# Side-chain substitutions in a minibinder against a Roadblock/LAMTOR2 domain

The starting design is an 87-residue minibinder that lays its first strand alongside a strand of the target, a Roadblock/LAMTOR2 domain-containing protein from unclassified Chloroflexota. The binder's second helix lies across the neighbouring helical face.

Target sequence: MRRVFDELVKTEGVIGGLLVGRDGLVIQTMMIEGDDAEILGALAANMFDTITKTTQRLGIGPLKDTIIEAQNGSLLMCNAAEQVMIAICQQPVRLGEVRLAMLKAARLVEKEFQS

Starting binder sequence: MRDFFDRLGGPPPENVIRVRIRLEDGTEIELNFPKISDDGDFAPDFFVYVRNPDSDRYEPIPLRDFAEEVAKLLGELTIFAAVLARR

Folding the sequences together gives this model.
Amino acid sequence: MRRVFDELVKTEGVIGGLLVGRDGLVIQTMMIEGDDAEILGALAANMFDTITKTTQRLGIGPLKDTIIEAQNGSLLMCNAAEQVMIAICQQPVRLGEVRLAMLKAARLVEKEFQS
Amino acid sequence: MRDFFDRLGGPPPENVIRVRIRLEDGTEIELNFPKISDDGDFAPDFFVYVRNPDSDRYEPIPLRDFAEEVAKLLGELTIFAAVLARR
């Protein structure tokens, strides 16, 4: 489980990571500690749920991953088994690289939970 | 650069929050939200644009049809950013 963040931590621009349950329960963190991790995890889970419900309302199919961008930062999220993997990024960042690293991390989580 | 996310370059404008969504079937959607205005309702003419990777076309959907979802995302993101800034 600790190794799931190895690729993310090496990726330029990544300043934090979370693996959270759909209920917002924090399972593991990277570069985020203390009470902040629980608050950030709950908020991220809610945002991911909102986006998921939006795709359902649109009738456009299952969500794979999502990026929320603001001027100074980005938040990437994807499914990881029945959990949510979150990467927090700051410029300069190559979001395509972060996305690939996050998807690799998510696959490691899936392997851990399935086998 | 062929990856949709790599080709967009820099960040969105200061008054915009951009949400990009990829679906399992490869469909890619881009939503651009204004940050919360003064007393504000979203402008009635604002649209959520959905990009279909197969056709490279954007299809507009009125933002007012998603006002509740937009308000939740903006509120949660605002608190999220504030927590990060206090660290």

Binder residues 18 to 24 make backbone hydrogen bonds with the target stretch from Pro62 to Glu69, while the helix reaches from target Leu58 past Met47 to Asp36. All structures and binding effects here are computed, not measured. Each variant is compared with the incumbent, the best design so far.

## Glu14Asp

The predicted effect of Glu14Asp is neutral. Glu14, in a binder loop, rests against target Gln71. The shorter aspartate keeps the charge but finds no lasting partner, apparently at little cost. The starting design remains the incumbent.

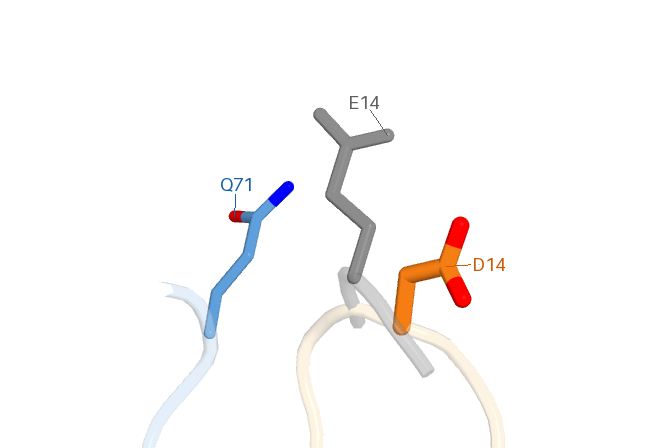
Glu14Asp near target Gln71, with the old side chain gray, the new one orange and target residues blue. In every panel, a dashed line is a polar contact in that particular model; the discussion ignores those that don't recur across predictions.

## Arg22Glu

Arg22Glu also comes out neutral and is not kept. This first-strand arginine lies against target Asp65 and the like-charged Arg99. Glutamate forms salt bridges with target Lys64 and Arg99 but now faces Asp65's negative charge, plausibly trading one repulsion for another. The backbone hydrogen bonds persist.

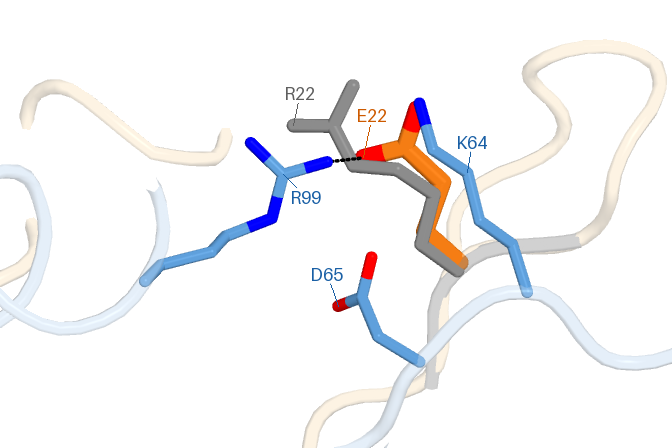
Arg22Glu beside target Lys64, Asp65 and Arg99.

## Glu14Gly

With Glu14Gly, the prediction is again essentially unchanged, and glutamate stays. Glycine only grazes target Gln71. Since both shortening and removing the side chain are tolerated, this loop contact probably contributes little.

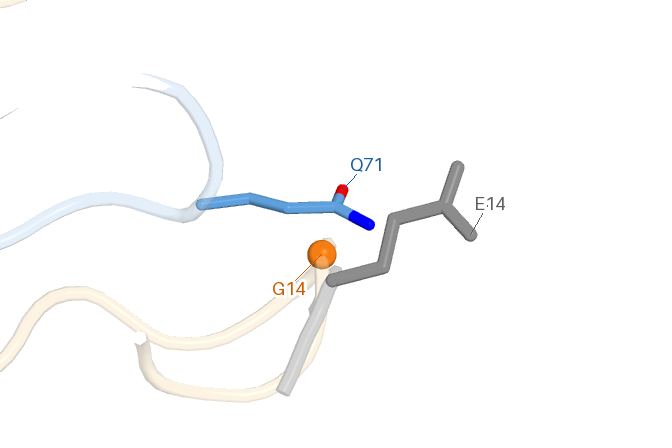
Glu14Gly next to target Gln71.

## Val83Phe

Val83Phe has a positive predicted effect and becomes the incumbent. Near the end of the binder's second helix, valine touches target Asp36 and Leu40. Phenylalanine keeps both and extends to Ile88, suggesting that the ring covers hydrophobic surface beyond valine's reach.

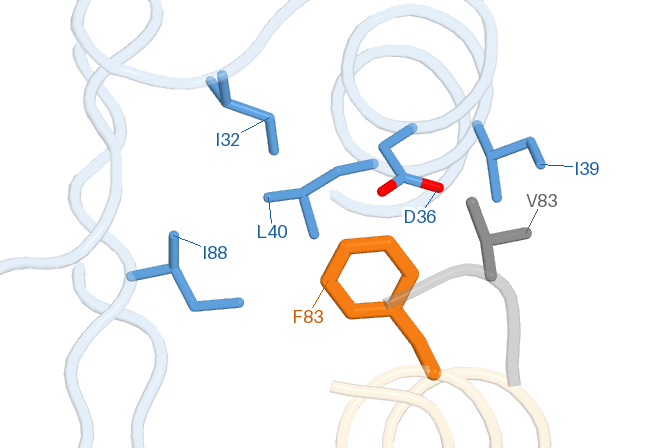
Val83Phe among target Ile32, Asp36, Ile39, Leu40 and Ile88.

## Phe83Leu

For Phe83Leu, the predicted effect is negative, so phenylalanine stays. Leucine holds on to target Leu40 but lets go of Asp36 and Ile88. Both smaller aliphatic residues trail the ring, so size or shape seems to matter beyond hydrophobicity alone.

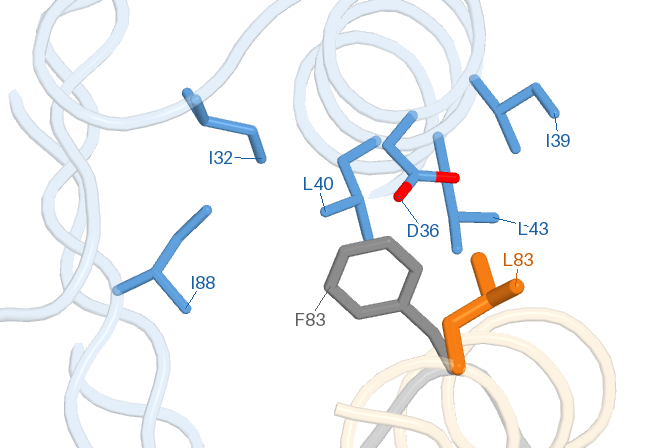
Phe83Leu with target Ile32, Asp36, Ile39, Leu40, Leu43 and Ile88.

## Ile29Asn

The effect predicted for Ile29Asn is negative, and it is dropped. In the binder's second strand, old and new side chains alike only brush target Ile60, so direct contacts do not explain the result. A polar residue might disturb the binder's own packing.

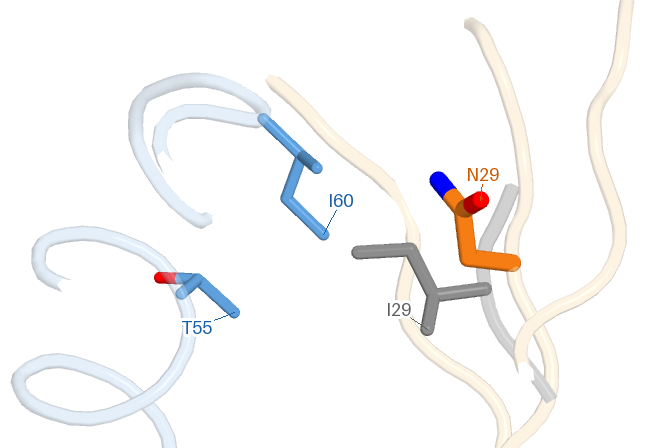
Ile29Asn near target Thr55 and Ile60.

## Ile21Val

Ile21Val is negative in the prediction, leaving the incumbent in place. Isoleucine projects from the binder's first strand onto target Ile51. Valine still touches Ile51 and adds Leu63, so the contacts offer no obvious explanation. With one carbon fewer, it may fill the space less completely.

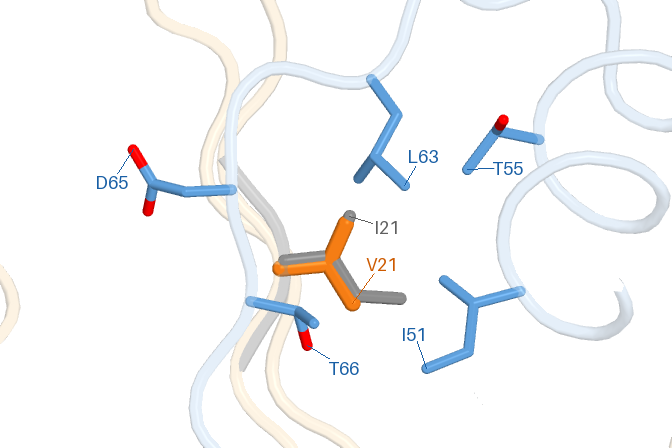
Ile21Val among target Ile51, Thr55, Leu63, Asp65 and Thr66.

## Glu69Met

The predicted effect of Glu69Met is positive, and it joins Phe83 in the incumbent. The binder's Glu69, in the second helix, forms a salt bridge with target Arg57. Methionine gives that up and settles against target Thr50, Ile51 and Thr54. Exposed salt bridges compete with water, so covering these methyl-bearing side chains is plausibly worth more.

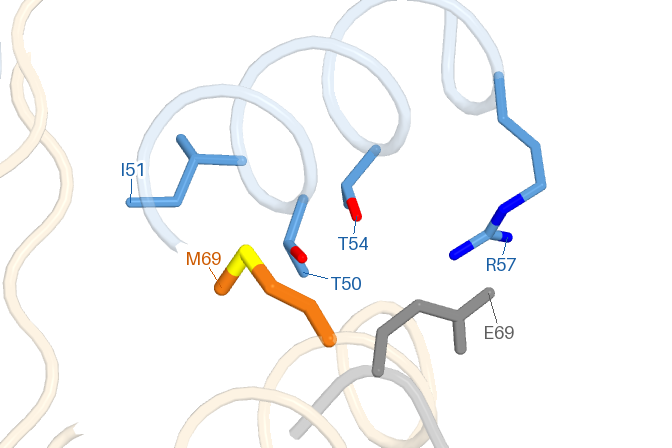
Glu69Met alongside target Thr50, Ile51, Thr54 and Arg57.

## Leu84Met

Leu84Met brings a positive predicted effect and is carried forward too. At the end of the same helix, leucine meets target Asn72 and Gly73. Methionine retains them and also reaches Ile88 and Gln90, probably because its longer, unbranched chain can follow the surface further.

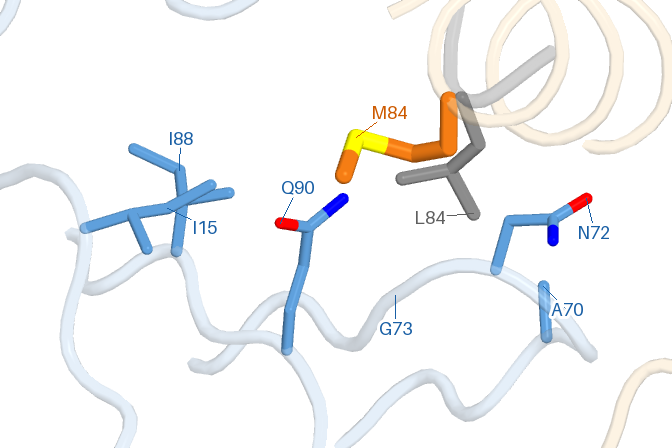
Leu84Met with target Ile15, Ala70, Asn72, Gly73, Ile88 and Gln90.

## Leu77Phe

For Leu77Phe, the prediction turns negative, and leucine is retained. Both side chains sit between target Met47 and Ile68, so the ring gains no new partner. It may crowd a space that is already filled: binder Leu23 and Phe83 lose contact with target Leu63 and Ile39, respectively.

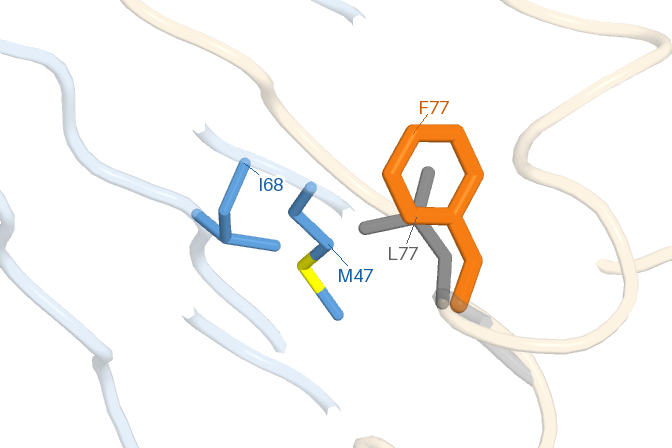
Leu77Phe against target Met47 and Ile68.

## Arg18Asn

Arg18Asn is predicted to be neutral and is not adopted. In the binder's first strand, arginine both packs against target Glu69 and forms a salt bridge with it. Asparagine keeps only the backbone hydrogen bonding, which suggests the side-chain interaction is dispensable.

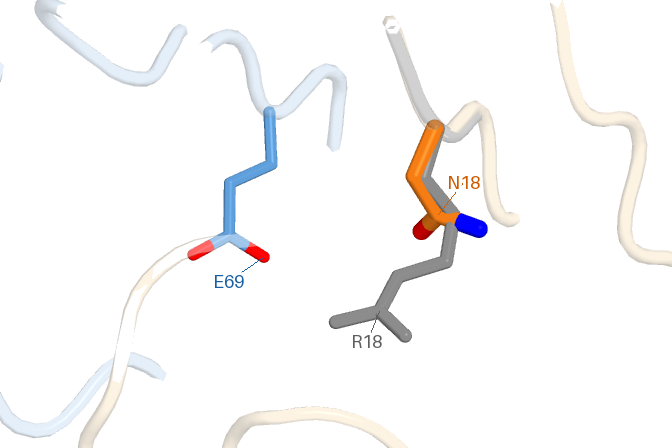
Arg18Asn opposite target Glu69.

## Phe80Arg

The predicted effect of Phe80Arg is strongly negative, and it is rejected. From the binder's second helix, phenylalanine nestles among target Leu40, Ile68, Ala70, Gly73, Ser74 and Leu75. Arginine instead lies against Ile39 and Leu43, and the binder shifts position, losing helix contacts with target Met47, Thr50 and Ile51. The likely cause is that this largely nonpolar pocket cannot accommodate a charge.

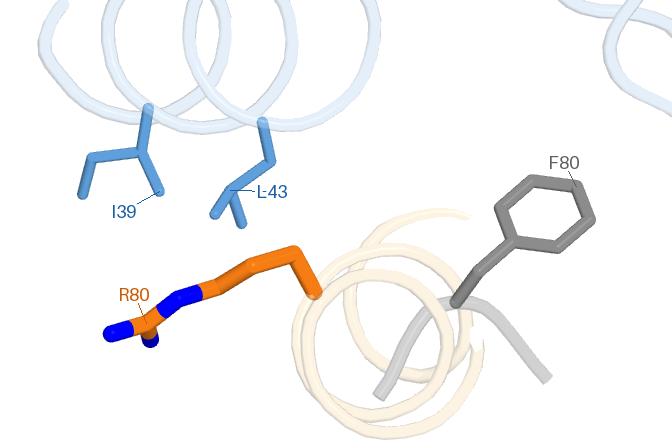
Phe80Arg with target Ile39 and Leu43, the old binder superimposed on the new pose.

## Ile79Glu

Ile79Glu has a neutral predicted effect, so isoleucine stays. Either side chain leans on target Leu43. Although next to binder Phe80, this position tolerates a charge, perhaps because it lies at the rim, where a carboxylate can remain in water.

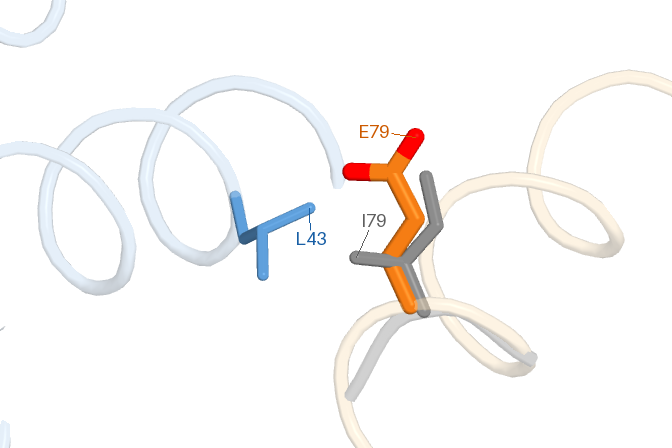
Ile79Glu beside target Leu43.

## Leu23Phe

Leu23Phe leaves the prediction about where it was and is not retained. Leucine, in the binder's first strand, contacts target Ile60 and Leu63, and phenylalanine adds Thr55 and Pro62. There seems to be room for a ring, but touching more residues does not guarantee a gain.

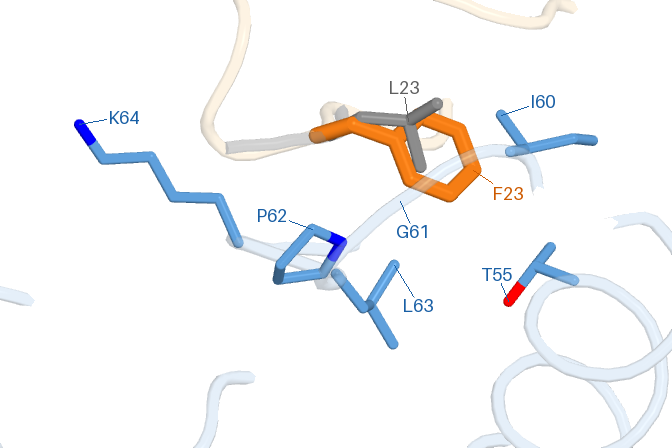
Leu23Phe with target Thr55, Ile60, Gly61, Pro62, Leu63 and Lys64.

## Ile21Lys

With Ile21Lys, the predicted effect is strongly negative, and the variant is discarded. Isoleucine packs against target Ile51, whereas the lysine variant yields no reliable placement of the binder, so its contacts are unknown. Burying a charge at this hydrophobic spot is the probable problem.

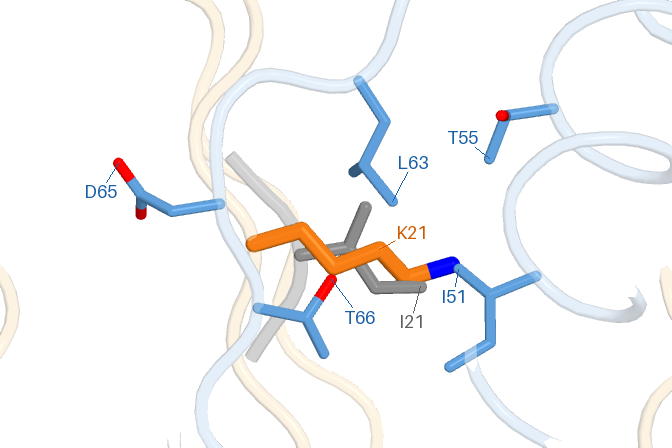
Ile21Lys at the site formed by target Ile51, Thr55, Leu63, Asp65 and Thr66.

## Ala85Gln

The prediction for Ala85Gln is neutral, and alanine remains. At the tip of the binder's second helix, both residues just skim target Asn72. The added length presumably points into solvent.

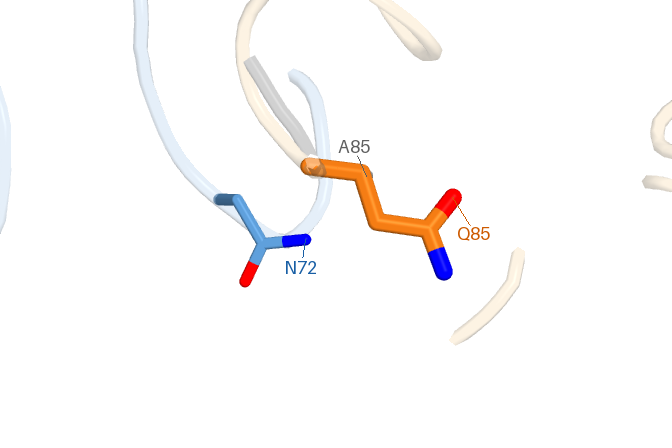
Ala85Gln near target Asn72.

## Ile21Phe

Ile21Phe is neutral in its predicted effect, so the incumbent stands. The ring keeps isoleucine's contact with target Ile51 and adds Leu63 and Thr66, while some binder contacts elsewhere slip. Together with valine and lysine, this suggests that the site needs a nonpolar residue at least as large as isoleucine, without rewarding extra bulk.

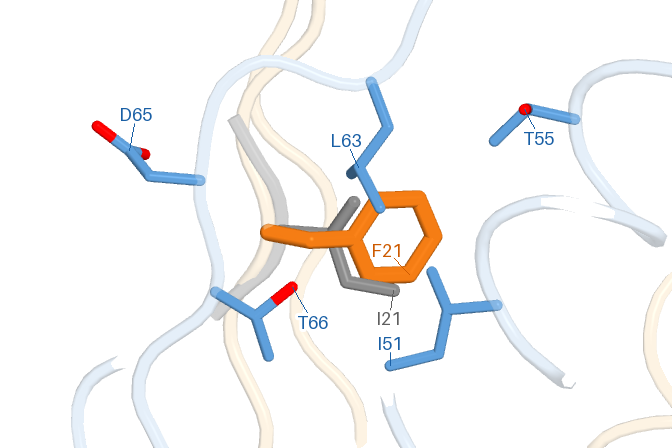
Ile21Phe among target Ile51, Thr55, Leu63, Asp65 and Thr66.

## The resulting design

The best design combines Glu69Met, Val83Phe and Leu84Met, all in the second helix. Its predicted binding is far better than the starting design's, and the interface is modelled with confidence.

Final binder sequence: MRDFFDRLGGPPPENVIRVRIRLEDGTEIELNFPKISDDGDFAPDFFVYVRNPDSDRYEPIPLRDFAEMVAKLLGELTIFAAFMARR

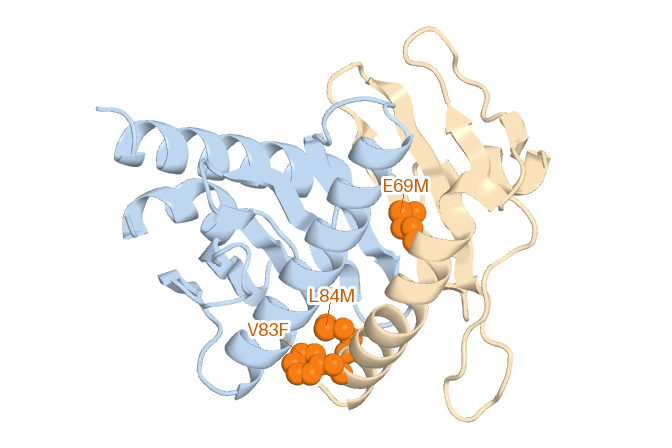
The whole final complex, with the target pale blue, the binder pale orange and the substituted side chains as orange spheres.

## What this target wants from a binder

The predictions favor a paired strand backed by well-fitted hydrophobic packing. Binder residues 18 to 24 supply the backbone hydrogen bonds, with isoleucine or phenylalanine at position 21 facing target Ile51 and either leucine or phenylalanine at 23.

On the binder's helix, they favor Phe80 in the pocket between target Leu40 and Ile68, and leucine over a ring at 77. Position 83 does best with an aromatic side chain, which in the final model covers target Asp36, Ile39 and Leu40. Flexible methionines suit position 69, over target Thr50, Ile51 and Thr54, and position 84, reaching target Ile88 and Gln90.

The substitutions tried at binder positions 14, 18, 22, 79 and 85 matter little, even when they add or remove salt bridges. What the predictions disfavor most is a positive charge at binder position 21 or 80, followed by smaller side chains at 21 or 83, extra bulk at 77, and polar asparagine in place of Ile29.